# Designing a minibinder for PTS transporter subunit EIIB

The target is PTS transporter subunit EIIB from Mycoplasma phocimorsus.

Target sequence: MLKKAPKKSKKINNNISIKINKLIENLGSKQNISFAEANMSRIKIGVYDINLVNIDAIQKEKRISGIMKQSSCVTLIVGRDSTLIQQKINEVISEQ

Starting binder sequence: SAAEAKAEQRELARRMEALFAAPTIDQAEVRRVRRELKRLVRKYEAPEPGGEPLLTFIGMLGSLEEAARLPAGDAQFYFDFDNQ

Nothing here is measured: every structure and every effect on binding is a computed prediction.

## The binder's strand and nearby loops

Would you expect the substitutions G51→S and F79→T to loosen the binder's hold on the target? No, the predicted hold is about the same, and the starting binder remains the working design. On the binder's strand, F79 lies against target G66, I67 and I77, whereas the smaller threonine only skims the surface. Loop position 51 gives up a faint touch on target G79. Neither contact seems essential.

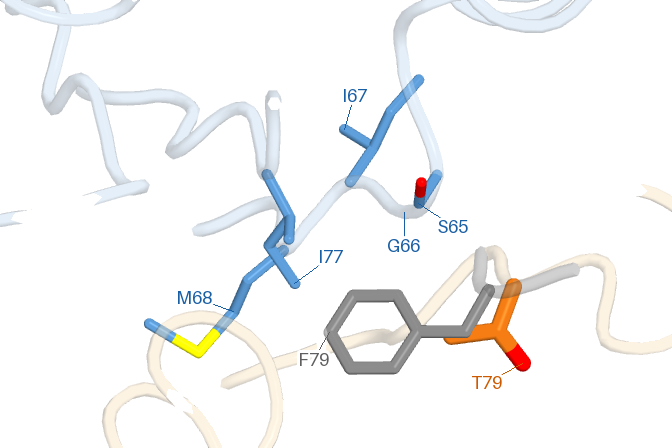
Binder F79→T near target S65, G66, I67 and I77, with the old side chain gray, the new one orange and target residues blue. These views use one predicted model apiece and draw its polar contacts as dashes; the text goes by what most predictions agree on, which may be fewer bonds.

Does the variant with L70→E and F77→K lose affinity? Yes, the predicted loss is large, and the pair is dropped. Binder F77, on the strand, rests on target M68, while loop residue L70 grazes target Q70. The variant has no reliable pose. Putting a charge against a nonpolar methionine is a plausible cause, though either substitution could contribute.

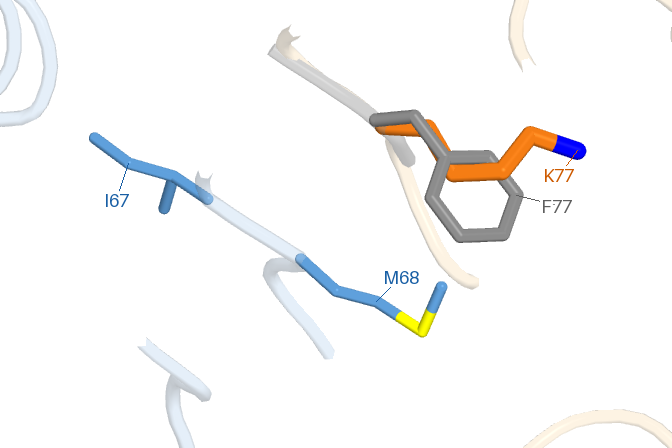
Binder F77→K beside target I67 and M68.

What would you expect from G51→Q with N83→E? Expect roughly unchanged binding in the model, so the working design stays. Neither loop position holds a steady target contact afterwards, and only G51 had even a faint one. Binder E52 gains a hydrogen bond to the backbone of target R80, without evident benefit.

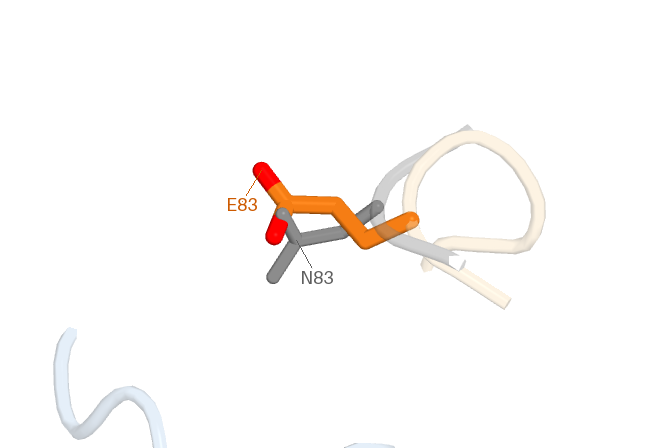
Binder N83→E, with the old binder laid onto the new pose and no target residue close enough to draw.

## The contact helix and the strand beside it

How would you summarise the effect of E66→Q with Y78→R? Predicted binding is greatly reduced, and neither is kept. On the binder's third helix, E66 forms salt bridges with target R42 and K44. On its strand, Y78 lies across target I55, Q59, I67 and K69. No dependable pose emerges for the variant, perhaps because it removes both an acid and an aromatic ring while adding positive charge near a lysine.

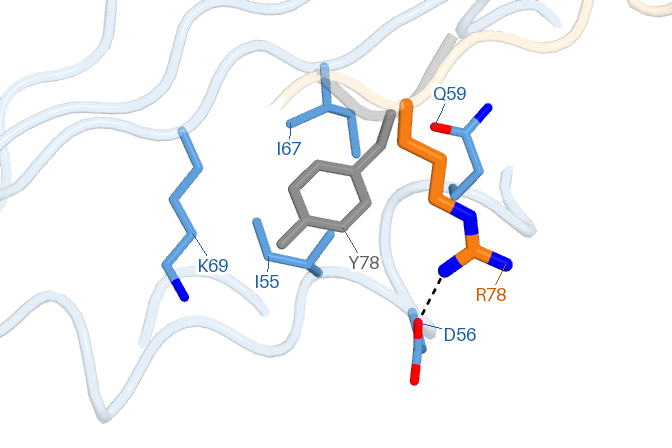
Binder Y78→R among target I55, D56, Q59, I67 and K69.

What do L55→P and A67→P do to affinity? They lower it sharply in the prediction and are discarded. Binder L55 nestles against target S41, G79 and R80, and its backbone hydrogen-bonds to S41; binder A67 just brushes target M68. Both belong to the third helix. Proline cannot donate a helix's backbone hydrogen bond, so distortion may explain why no convincing pose is found.

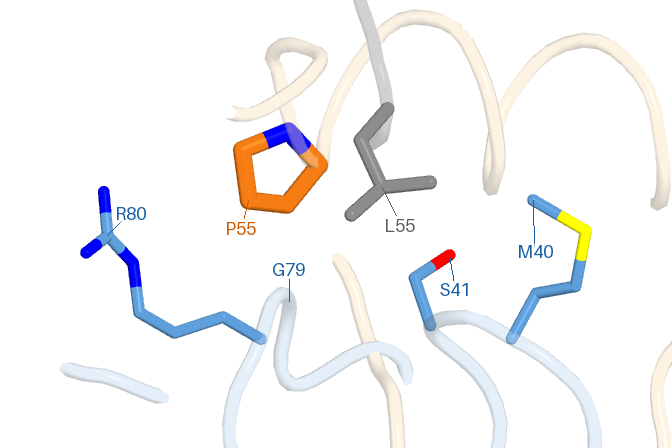
Binder L55→P near target M40, S41, G79 and R80, with the variant laid onto the earlier pose.

Would you expect A67→S with A75→R to loosen the hold? Yes, the modelled hold is far looser, and the working design stands. Serine keeps the helix's light touch on target M68. In the loop before the strand, however, binder A75 sits against M68, whereas arginine merely grazes target K69. Lost packing and like charges are likely costs, though the substitutions are not tested separately.

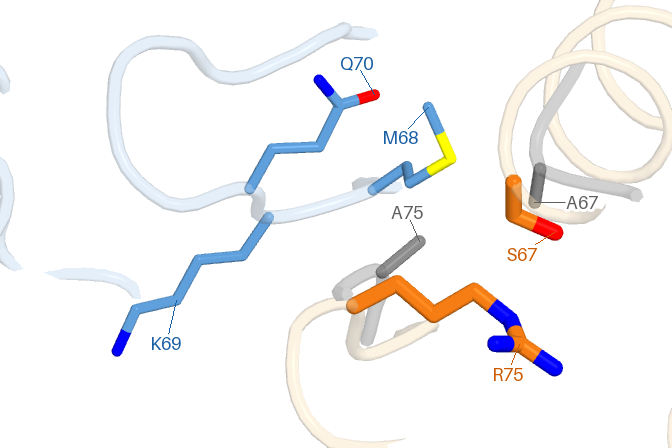
Binder A75→R and A67→S near target M68, K69 and Q70.

Does the variant with L55→T and E66→A lose affinity? Yes, predicted affinity falls, and the pair is set aside. Threonine retains the backbone hydrogen bond to target S41 but loses leucine's packing. Alanine gives up the salt bridges to target R42 and K44 and the contact with M68. Binder G62 also loses its backbone bond to R42, so the helix appears less well anchored along its length.

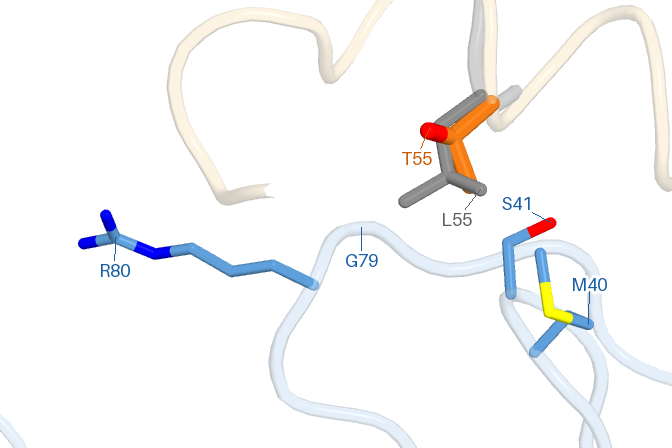
Binder L55→T beside target M40, S41, G79 and R80.

What would you expect from G50→A with F77→N? Expect much weaker binding, according to the model; neither carries forward. Binder G50 is a loop residue without a steady target contact, while F77 covers target M68. The variant's pose is uncertain. Polar asparagine probably suits the methionine poorly, although losing a flexible glycine could matter too.

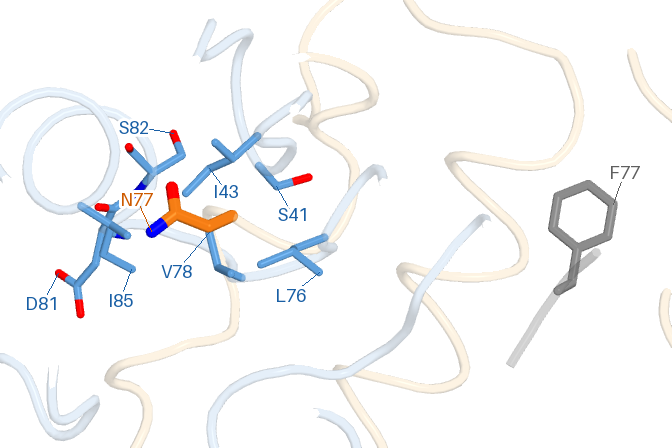
Binder F77→N, with the variant laid onto the earlier pose and target S41, I43, L76, V78 and D81 among the residues drawn.

What is the binding consequence of G51→A with S63→K? Computed binding is greatly reduced, so the working design is retained. Binder S63, in the third helix, hydrogen-bonds to target R42 and touches M68. The variant cannot be placed with confidence. Since position 51 has already accepted serine and glutamine, suspicion falls on the lysine, which would bring positive charge close to R42.

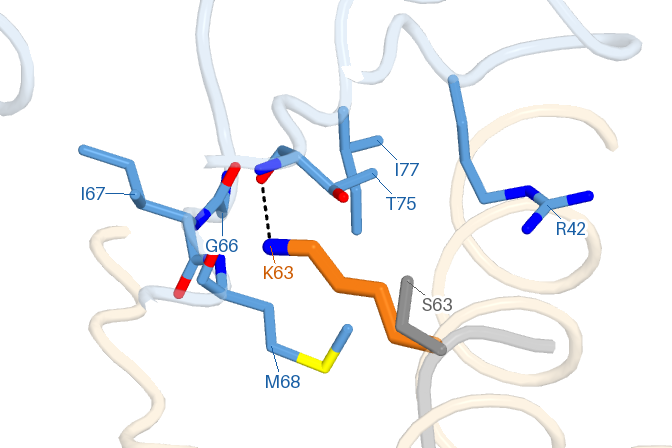
Binder S63→K among target R42, G66, M68, T75 and I77.

Tell me, what do T56→E and F77→I do to affinity? They leave predicted affinity about level and are not adopted. Glutamate in the helix still leans on target I77, as threonine did. Isoleucine on the strand still covers target M68, although binder Y78 loses contact with target K69. A nonpolar side chain can evidently serve at binder position 77 without being aromatic.

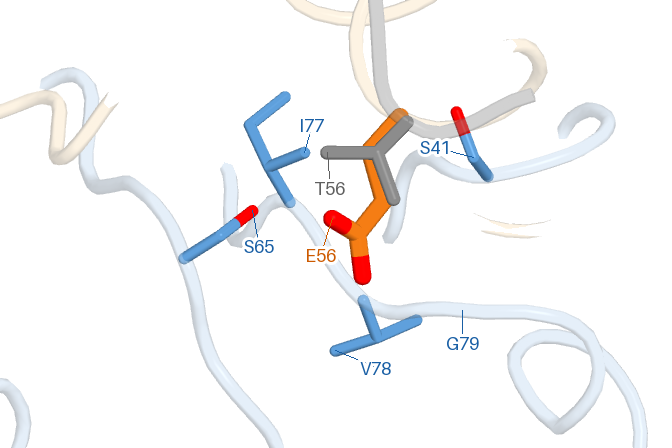
Binder T56→E near target S41, S65, I77 and G79.

Would you expect E66→D with Y78→F to loosen the hold? No, the predicted hold is essentially unchanged, as is the working design. The shorter aspartate keeps the salt bridge with target R42 but no longer reaches K44 or M68. Phenylalanine reproduces tyrosine's packing and its backbone pairing with target I67, suggesting that the hydroxyl is dispensable.

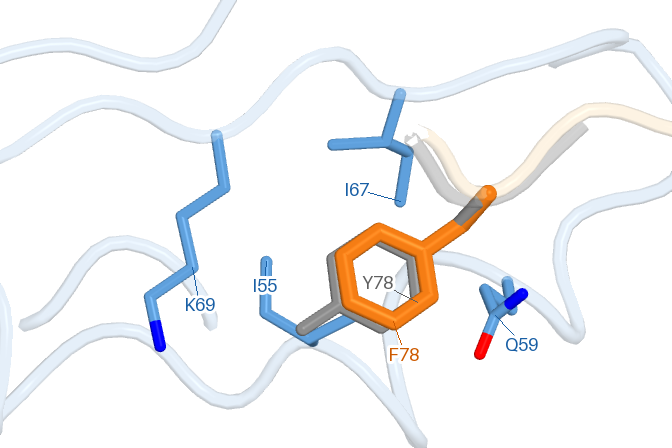
Binder Y78→F against target I55, Q59, I67 and K69.

## The surface around target M68

Does the variant with S63→K and A67→F lose affinity? Yes, a great deal in the prediction, and it is dropped. Both helix positions face target M68, and binder S63 also bonds to target R42. Again no trustworthy pose results. Lysine at 63 has now fared badly with two different partners, which strengthens the case against it and leaves the effect of F67 unknown.

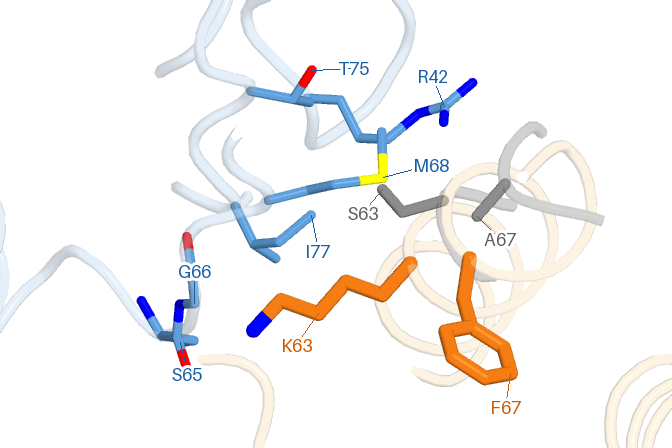
Binder S63→K and A67→F near target R42, M68, T75 and I77, with the variant laid onto the earlier pose.

What would you expect from S63→F with D80→N? Expect stronger predicted binding; this variant becomes the working design. Phenylalanine trades serine's hydrogen bond for broad packing on target R42, G66, I67, M68, T75 and I77. Just past the strand, N80 loses the backbone pairing that D80 made with target S65, while binder T56 gains a hydrogen bond to that serine. Binder M60, G62 and Y78 each shed some contact. Covering a largely nonpolar patch with the ring is the likeliest benefit, but the substitutions arrive together.

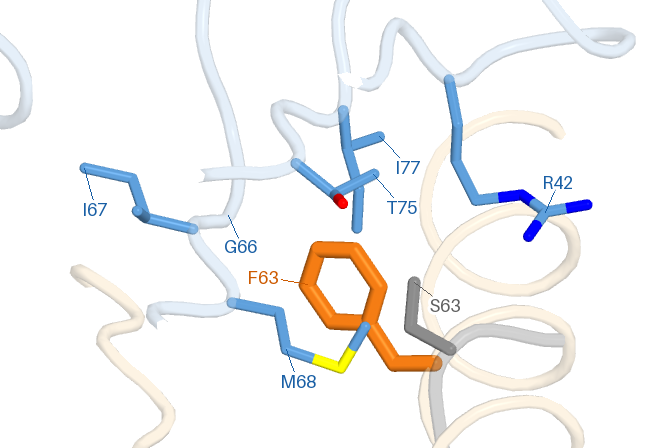
Binder S63→F over target R42, G66, I67, M68, T75 and I77.

How would you summarise A75→Q with Y78→W? Modelled binding is reduced, and the working design keeps its alanine and tyrosine. Glutamine still meets target M68. Tryptophan preserves the strand's contacts and adds target Q59, and binder N80 regains backbone pairing with target S65. These contacts do not explain the decline.

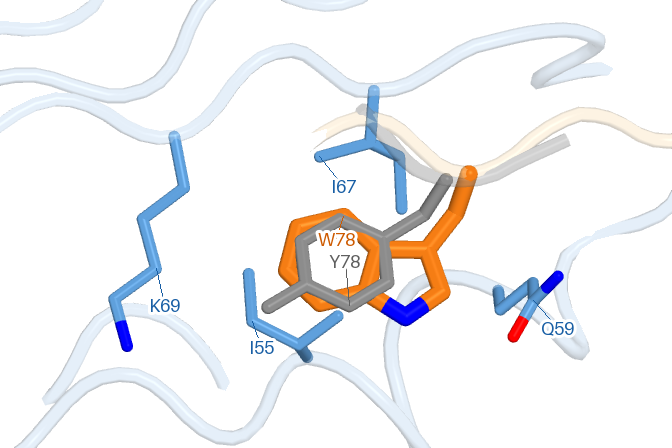
Binder Y78→W beside target I55, Q59, I67 and K69.

What do F63→M and F79→E do to affinity? They lower the predicted affinity considerably and are not kept. Methionine retains much of the ring's packing but misses target R42 and G66. On the strand, glutamate loses F79's contact with target G66 and its backbone bond to Q59. Binder N80 pairs with target S65, but T56 lets go of it. Thinner coverage of G66 from both sides may be the cost.

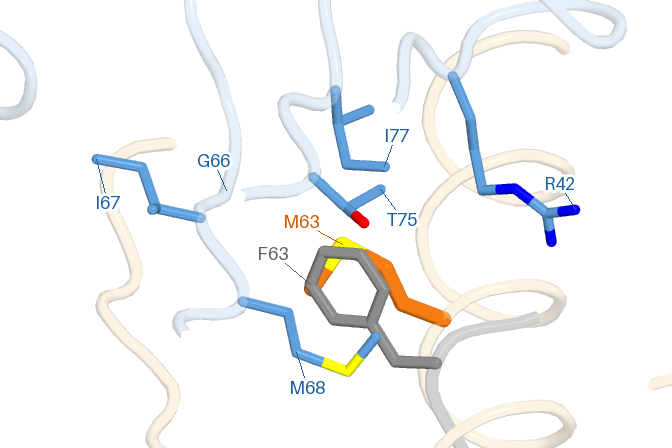
Binder F63→M among target R42, G66, M68, T75 and I77.

## The edges of the interface

Would you expect P49→D with G59→A to loosen the hold? Yes, the computed hold is much looser, so the working design stays. The binder's loop loses a faint contact with target R80. In the helix, G59 makes a backbone hydrogen bond to target S41. Alanine instead presses on target R42 and I77, and binder positions 55 and 59 both lose their bonds to S41. Even a methyl group may prevent the helix from approaching closely enough.

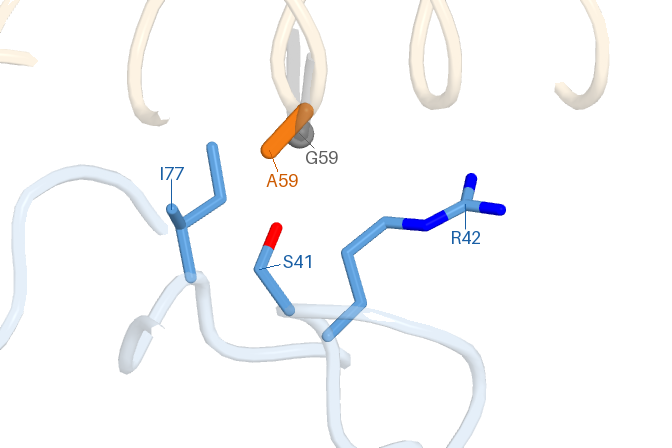
Binder G59→A beside target S41, R42 and I77.

Does the variant with F77→L and Y78→H lose affinity? Yes, predicted affinity drops steeply, and neither substitution is retained. Leucine still covers target M68. Histidine keeps the backbone pairing with target I67 and touches Q59 but leaves K69. Despite some added contacts beside these positions, binder T56, E66 and L70 lose their links to target S65, K44 and Q70, respectively. Because isoleucine was tolerated at 77, the smaller, more polar histidine is the likelier cause.

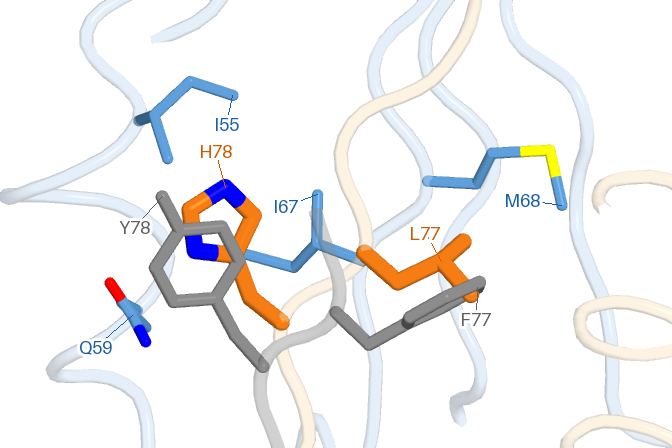
Binder Y78→H and F77→L near target I55, Q59, I67 and M68, with the old binder laid onto the new pose.

What would you expect from Q27→R with P47→A? Expect stronger binding in the model, and both join the working design. These positions belong to the binder's second helix, and neither steadily touches the target before or after. Elsewhere, binder G50 gains a backbone hydrogen bond to target R80, N80 bonds to the backbone of target Q59, and F81 settles against target S65. The effect seems indirect, perhaps a shift in the neighbouring loop once proline is gone, but neither substitution is isolated.

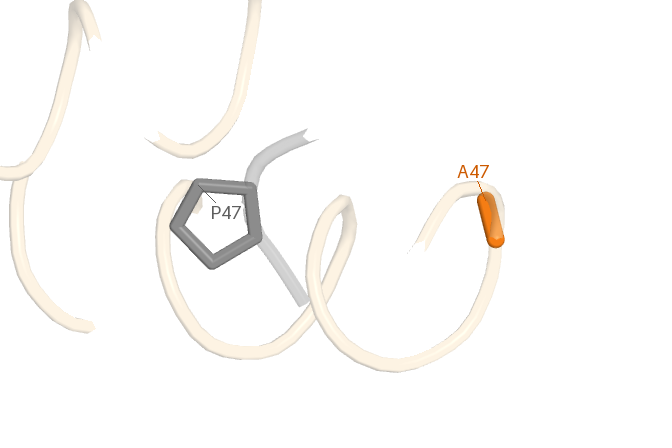
Binder P47→A, with the old binder laid onto the new pose and no target residue close enough to draw.

What is the binding consequence of G50→Y with G59→K? Predicted binding is greatly reduced, and the pair is discarded. Tyrosine loses the loop's backbone bond to target R80. Lysine lies against target S41 and G79, but the helix again loses its backbone bonds to S41, along with the bond from binder T56 to target S65. As with alanine, a side chain at binder position 59 seems to get in the way.

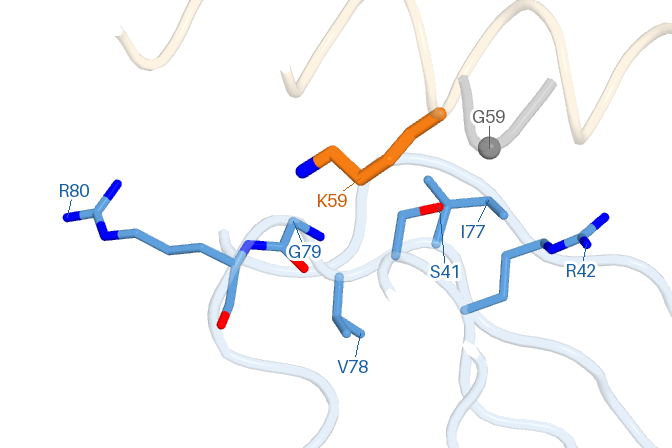
Binder G59→K near target S41, R42, I77, G79 and R80.

## What the target asks of a binder

Which design comes out best? The one carrying Q27→R, P47→A, S63→F and D80→N, which has a confidently modelled interface and is predicted to bind far better than the start.

Final binder sequence: SAAEAKAEQRELARRMEALFAAPTIDRAEVRRVRRELKRLVRKYEAAEPGGEPLLTFIGMLGFLEEAARLPAGDAQFYFNFDNQ

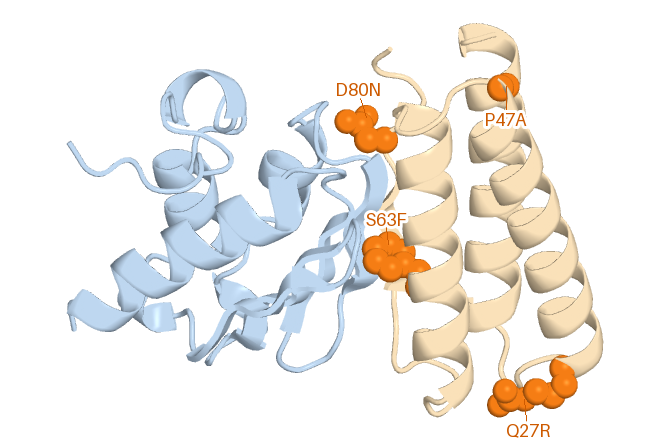
The final complex, with the target pale blue, the binder pale orange and the side chains that differ from the start as orange spheres.

What do the predictions favor? They favor a helix lying close against the target, with binder G59 and L55 bonding through their backbones to target S41. Phenylalanine at binder position 63 covers the patch around target M68 and I77, and an acid at 66 meets target R42 or K44. Alongside, the binder's strand pairs with the backbone of target I67 and K69. It does best with alanine just before it at 75, phenylalanine or isoleucine at 77, and tyrosine or phenylalanine at 78. Binder G50 and N80 add hydrogen bonds at the edges, while positions 51 and 83 appear tolerant.

What should be avoided? With the caution that every substitution is tried in a pair, the predictions argue against proline in the contact helix, any side chain at binder position 59, and charged or polar residues at 77. They also disfavor positive charge at binder positions 63, 75 and 78, which lie near the target's own R42 and K69.